Biochemist: What is the target, and where does the binder sit?

Structural biologist: It is an AAA family ATPase from Bacillota, possibly just one domain. The site is mostly helical, with some strand and loop, and mixes hydrophobic and charged residues. All structures and binding outcomes here are computed, not measured.

Biochemist: The target sequence is: MKFNSVIIKNFRNFEDISIDLTNKNVFFGMNDVGKTNFLYALRFVFDKDIRKQNFSDTDYYKKKVDVPIEIVIAIDISDTENADSQKLRAKLKGAILSEQDIVYIKVKSDYDEKEMIGVPVLYWGGNLEDLEEMKVHGTFFEILKRKENRSAHDHHRISE

The starting binder, our first template, is: SDEEAVKSLIEAFEKLSESGNYSAIFDLLIKVAESASSDEKAIEVLEEILENVKDPEIRIFIFLLISLLSS

Predicted complex (target, then binder):
């Protein structure tokens, strides 16, 4: 499984960065504070528990709460020998699929001035310009896990 | 020793995974990525953790950490 890029906008010390992960020199110049904040941004994409904590105004770059936080990861799922890539490919083929074998995962947070929080919303898809919002009752990966478990149970019941 | 530390991390990871404590799992993974004595050592530890992980979200995050450390 390979990664093409990470984009972070308006989050902590990052106004607007784009890191090309196909170029191994790009992450090299980041200081310790920048690395910590970078890893924390990525955590919001994968850690469902931290997304429930929401963003505060101090998470927005220089407290610019009128600009959304955006965190985007581009994943290359073209490797047919990788089981995790195959699971993502199967899910995308059942939805709107890009020809590029790339899946985008995006967290976006608009600040709510009344509640004084930014609620992260998760998006995914094969086309960065036309991503699909994740449903309230599940994360992107929870939907994948549930379908696999159902298939295993159905197989087991048939053998009875 | 380094091997004993890795085994302890794997045991801690397995215990956290069984409890479903996602926050502690991601804390552990980030600390491995930040605190290892070298990028090569961090990658080695993360690859061994990955062999013991089934959760797709956690697996993909580990792959991403390895990719960042390999740059």

The first mutant carries D27I and L68G. Binder Asp27 forms a salt bridge with target Arg43, and Leu68 rests against target Leu21 and Phe38. Is binding diminished?

Structural biologist: Yes, sharply, in the prediction. The binder shifts, Ile27 touches Arg43 without pairing charges, and Gly68 makes little contact. Losing either the bridge or the hydrophobic bulk could be responsible.

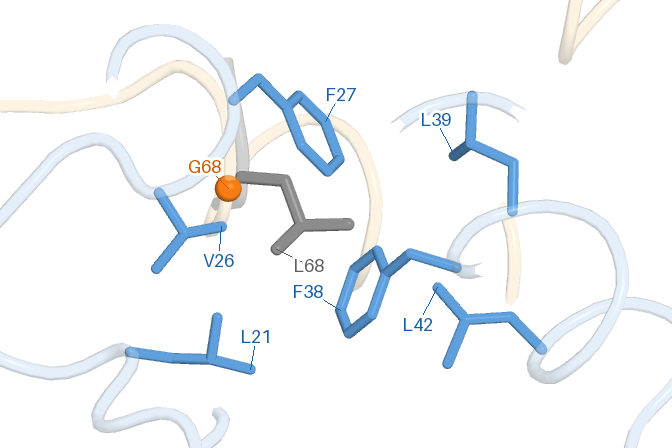
L68G near target Leu21 and Phe38, with the old side chain gray, the new one orange and target residues blue. Here and below, any dashes link polar atoms that lie close in one sampled model; a bond that most other predictions lack is treated as absent in the text.

Biochemist: Binder Arg59 pairs with target Asp84, while Leu64 contacts target Phe3, Leu42 and Phe46. What's the outcome of R59D with L64I?

Structural biologist: A large predicted reduction. The pose moves, Asp59 finds no stable partner, and Ile64 misses Leu42. Placing an acid near Asp84 is a plausible cause.

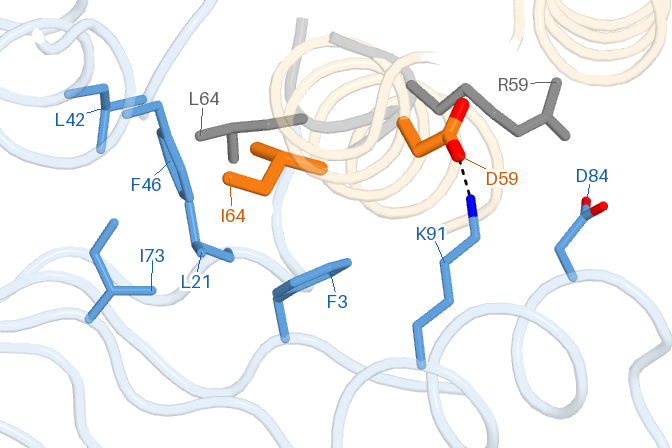
L64I and R59D with target Phe3, Phe46 and Asp84.

Biochemist: D27Y replaces the Arg43 bridge, and I30Y changes a residue lying against target Leu39 and Arg43. Bad news?

Structural biologist: Yes, modelled binding suffers. Both tyrosines touch Arg43, and Tyr30 adds target Tyr40, but binder Ser23 loses a hydrogen bond to Arg43. Extra packing apparently cannot replace the polar contacts.

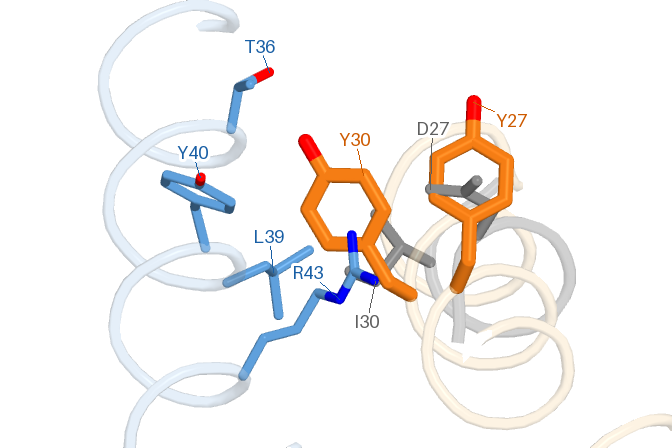
I30Y and D27Y with target Leu39, Tyr40 and Arg43.

Biochemist: Binder Phe61 sits against target Leu42 and Phe46, and Leu68 against Leu21 and Phe38. Is F61L with L68N an upgrade?

Structural biologist: No, a steep predicted downgrade. The binder docks differently, with Leu61 on target Leu39 and Asn68 hydrogen bonding to the target backbone. The original pose probably depends on one or both of the replaced side chains.

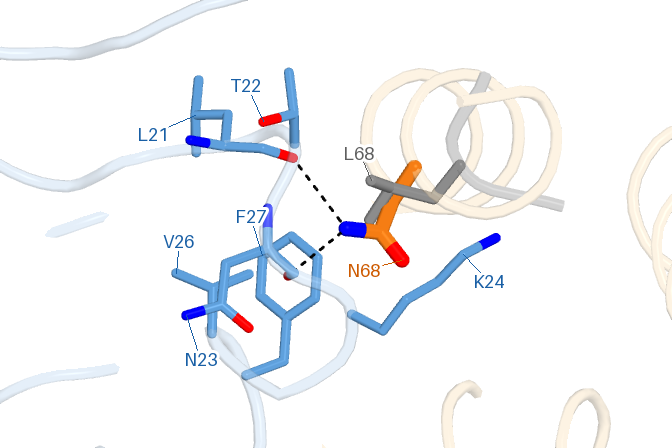
L68N near target Leu21, Asn23 and Lys24, with the old binder laid onto the new pose.

Biochemist: Binder Asp55 bridges to target Lys145. Does D55E diminish binding when combined with L68M, at the Leu21 and Phe38 contact?

Structural biologist: No, predicted binding is about the same, and the template stays. Glu55 has no lasting contact, while Met68 meets target Phe27, Phe38 and Leu42. That suggests the bridge is dispensable and a flexible hydrophobe can stand in for leucine.

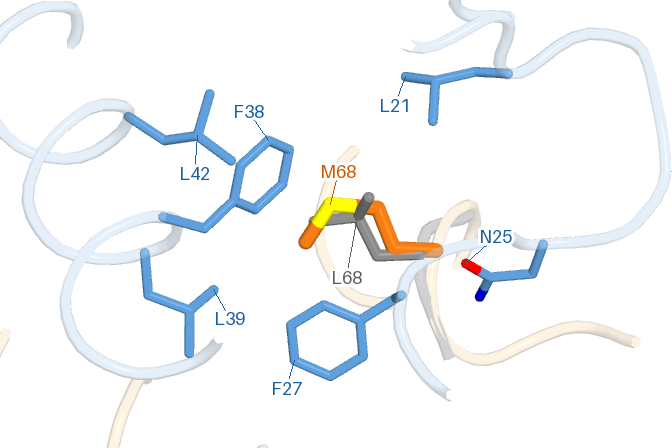
L68M with target Phe27, Phe38 and Leu42.

Biochemist: What comes of F61Y with L68I, again changing the contacts with target Leu42, Phe46, Leu21 and Phe38?

Structural biologist: A large computed reduction. In a different pose, Tyr61 lies on target Leu39 and Ile68 on Leu21, Lys24 and Phe27. Even an added hydroxyl or altered branching may spoil the fit, though the two cannot be separated.

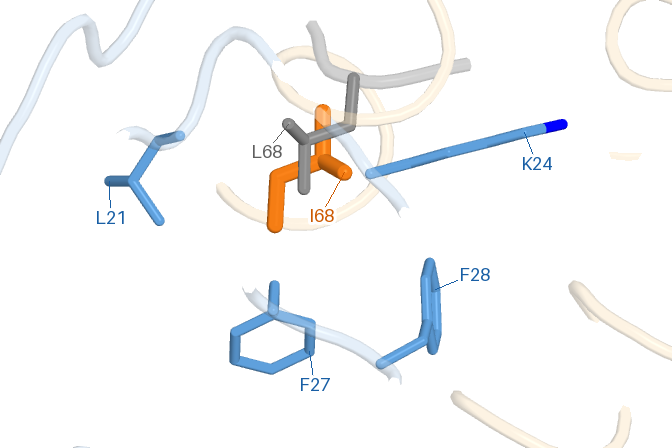
L68I near target Leu21, Lys24 and Phe27, with the old binder laid onto the new pose.

Biochemist: Binder Ile30 touches target Leu39 and Arg43, and Leu64 touches Phe3, Leu42 and Phe46. Is I30V with L64I bad news?

Structural biologist: No, the prediction is neutral, so neither is kept. Val30 retains Leu39, and Ile64 retains Phe3 and Phe46. Both seem tolerable, which points to R59D in the earlier loss.

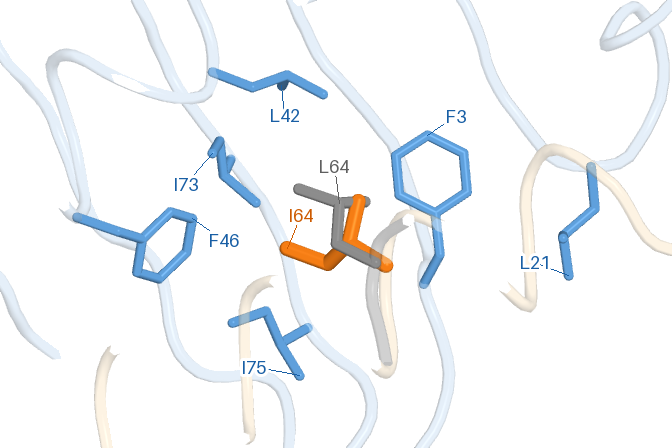
L64I with target Phe3, Leu42 and Phe46.

Biochemist: R59Y replaces the partner of target Asp84, and F61M the ring on Leu42 and Phe46. An upgrade?

Structural biologist: No, a severe predicted downgrade. The binder has no reliable placement, so I cannot describe new contacts. Losing the charge, the ring or both could explain it.

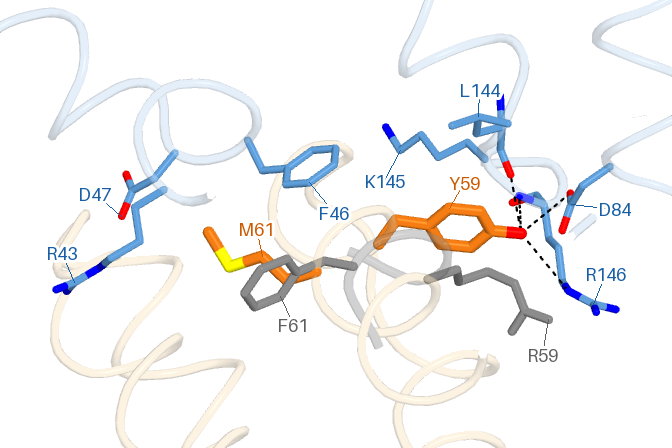
R59Y and F61M with target Phe46 and Asp84.

Biochemist: Binder Leu64 lies against target Phe3, Leu42 and Phe46, while Ser70 only grazes Lys24. Do L64Y and S70W diminish binding?

Structural biologist: Yes, greatly, as modelled. Tyr64 contacts Phe3 and Leu21 but leaves Leu42 and Phe46, and Trp70 bonds to Lys24 through its backbone. Tyrosine may be too bulky for this spot.

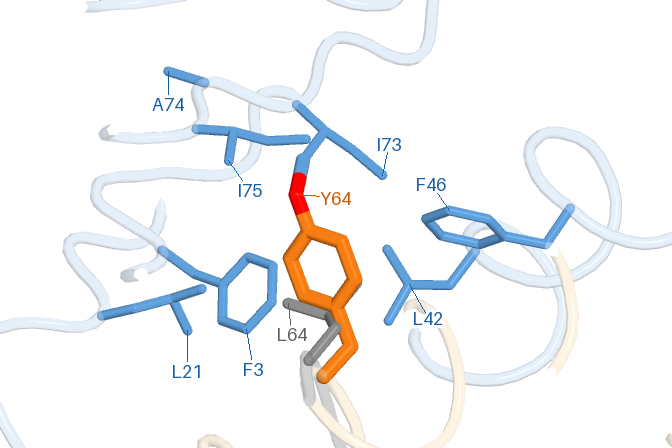
L64Y with target Phe3, Leu21, Leu42 and Phe46.

Biochemist: What's the outcome of F61P with F63L? Phe61 covers target Leu42 and Phe46, and Phe63 touches Met1, Phe3 and Asp84.

Structural biologist: A large predicted reduction. Pro61 keeps only Phe46, and Leu63 loses Met1. Proline offers less surface and probably strains the helix.

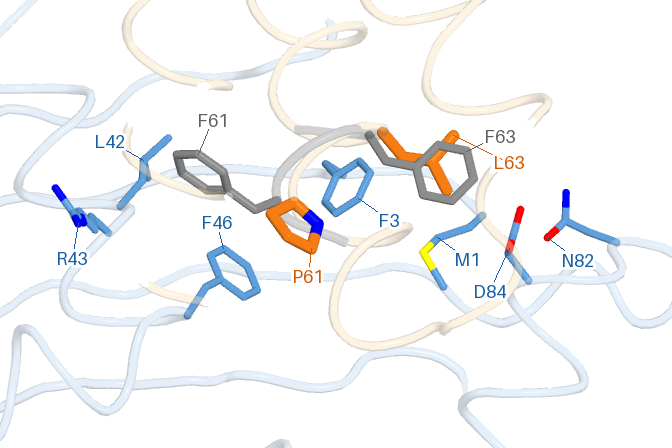
F63L and F61P with target Met1, Phe3, Leu42 and Phe46.

Biochemist: Binder Glu34 hydrogen bonds to target Thr36 and touches Leu39, and Ile60 spans Met1, Phe3, Phe46 and Phe141. Is E34Y with I60A bad news?

Structural biologist: Yes, binding is expected to suffer. Tyr34 turns to target Asp32 and Lys35, and Ala60 reaches only Phe46 and Phe141. The lost hydrogen bond and thinner packing may both matter.

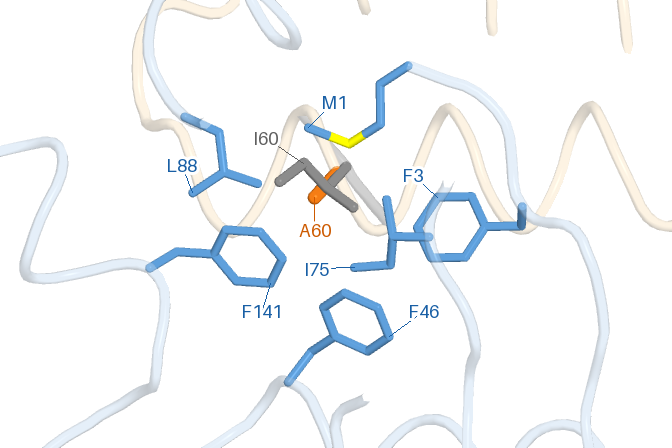
I60A with target Met1, Phe3, Phe46 and Phe141.

Biochemist: Binder Ser23 hydrogen bonds to target Arg43 through backbone and side chain, while Pro56 brushes Phe141 and Lys145. Is S23H with P56Q an upgrade?

Structural biologist: No, more of a predicted sidegrade, and it is not kept. His23 preserves both bonds, which may explain the tolerance. Gln56 contacts target Lys87 and Phe141 without evident benefit.

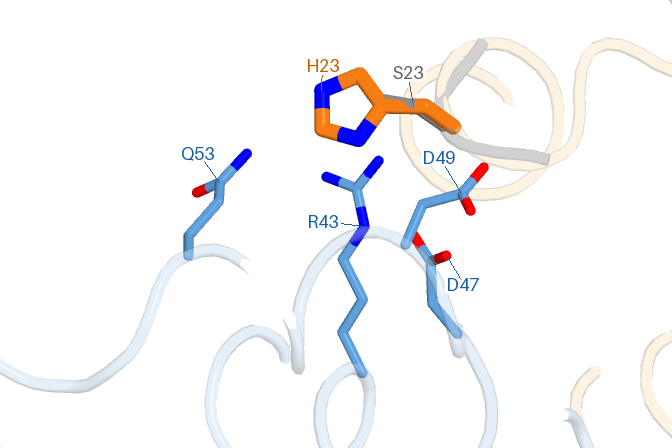
S23H with target Arg43 and Asp47.

Biochemist: Binder Asp39, in a loop, has no consistent contact, and Phe63 lies on target Met1, Phe3 and Asp84. Do D39G and F63D diminish binding?

Structural biologist: No, predicted binding is enhanced, and this becomes the template. Gly39 just skims target Phe28, and Asp63 touches only Phe3. The contacts don't explain the gain, and neither mutation can be credited alone.

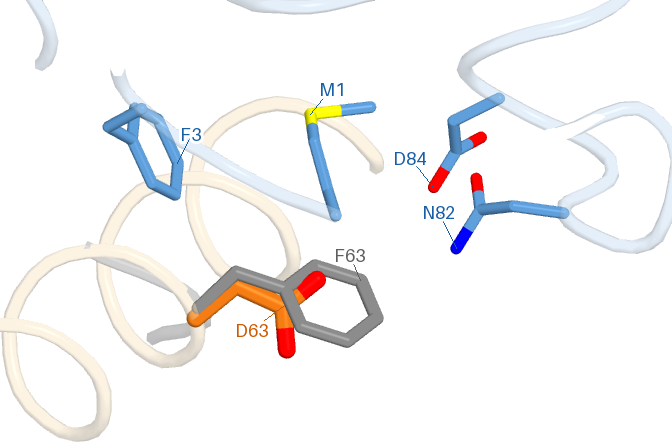
F63D with target Met1, Phe3 and Asp84.

Biochemist: On that template, what's the outcome of D27E with L64I? Asp27 pairs with target Arg43, and Leu64 contacts Phe3, Leu42 and Phe46.

Structural biologist: A predicted improvement, so both carry forward. Glu27 keeps the salt bridge, and Ile64 trades Leu42 for target Ile75. Binder Asp63 now hydrogen bonds to the Met1 backbone, and Ser67 meets Phe3. The helix may seat better, but L64I has also appeared in neutral and poor mutants, so its share is uncertain.

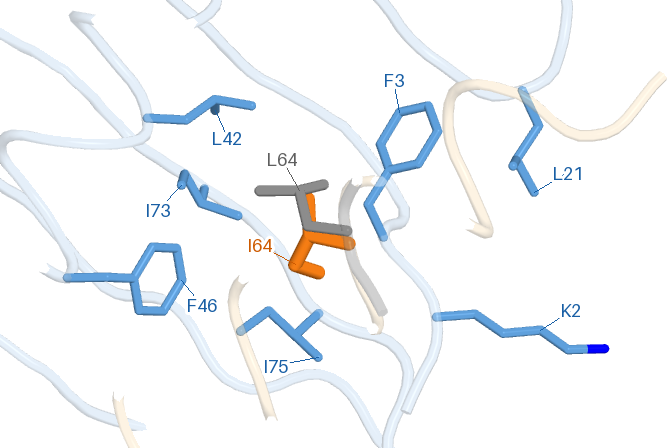
L64I with target Phe3, Phe46 and Ile75.

Biochemist: Binder Ser23 bonds to target Arg43, and Phe26 lies across Arg43, Phe46 and Asp47. Is S23A with F26Q bad news?

Structural biologist: Yes, predicted binding suffers badly, and no dependable pose emerges. Removing a hydroxyl and a ring together probably undermines the hold around Arg43.

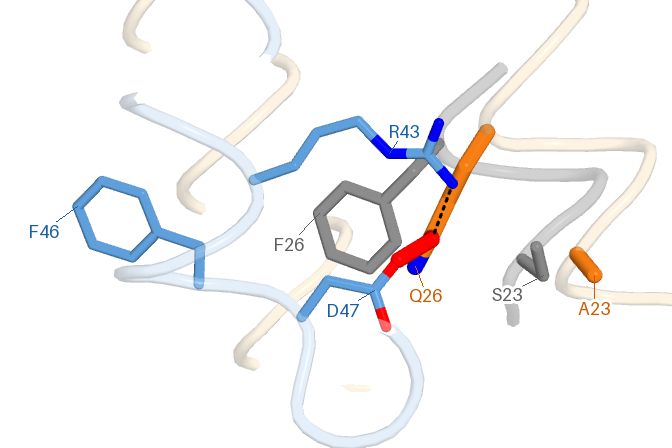
F26Q and S23A with target Arg43, Phe46 and Asp47.

Biochemist: F26L changes that same ring, and A33F enlarges a residue touching target Leu39. An upgrade?

Structural biologist: No, a computed downgrade. Leu26 keeps only Asp47. Phe33 adds target Phe27 and Phe28, but the Ser23 backbone bond to Arg43 and the Glu34 bond to Thr36 disappear. Leucine may cover too little, or Phe33 may displace the helix.

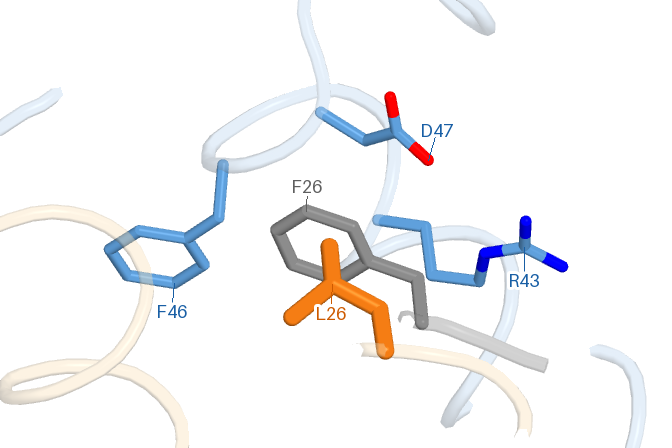
F26L with target Arg43, Phe46 and Asp47.

Biochemist: Which design is best overall?

Structural biologist: The one carrying D27E, D39G, F63D and L64I. It is predicted to bind better than the start, with a confidently modelled interface: SDEEAVKSLIEAFEKLSESGNYSAIFELLIKVAESASSGEKAIEVLEEILENVKDPEIRIFIDILISLLSS

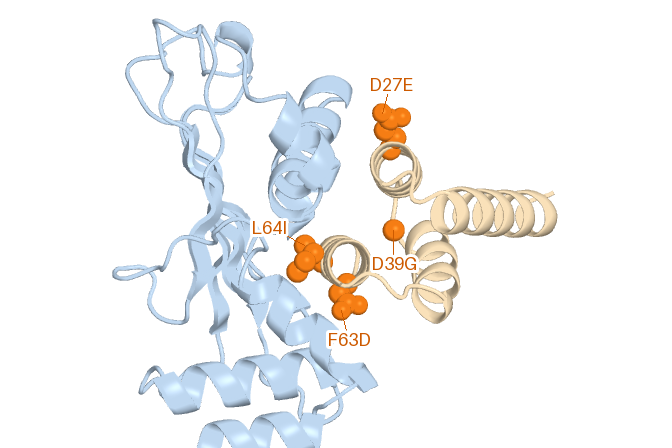
The final complex, with the target pale blue, the binder pale orange and side chains that differ from the start as orange spheres.

Biochemist: So what does this target want from a binder?

Structural biologist: The predictions favor two helices with complementary jobs, though paired mutations make each preference an inference. The binder's second helix surrounds target Arg43 with an acid at 27, a hydrogen-bonding side chain at 23 and phenylalanine at 26. A modest aliphatic residue at 30 covers target Leu39, and Glu34 reaches Thr36.

The fourth helix fills the hydrophobic surface around target Phe3, Phe38, Leu42 and Phe46. It does best with Ile60, Phe61, leucine or isoleucine at 64, and leucine or methionine at 68, while Arg59 pairs with target Asp84. Position 63 needs no ring.

The predictions argue against breaking the bridges to Arg43 or Asp84, replacing Phe26 or Phe61, cutting 60 or 68 down to a tiny residue, and adding large aromatics at 30, 33 or 64.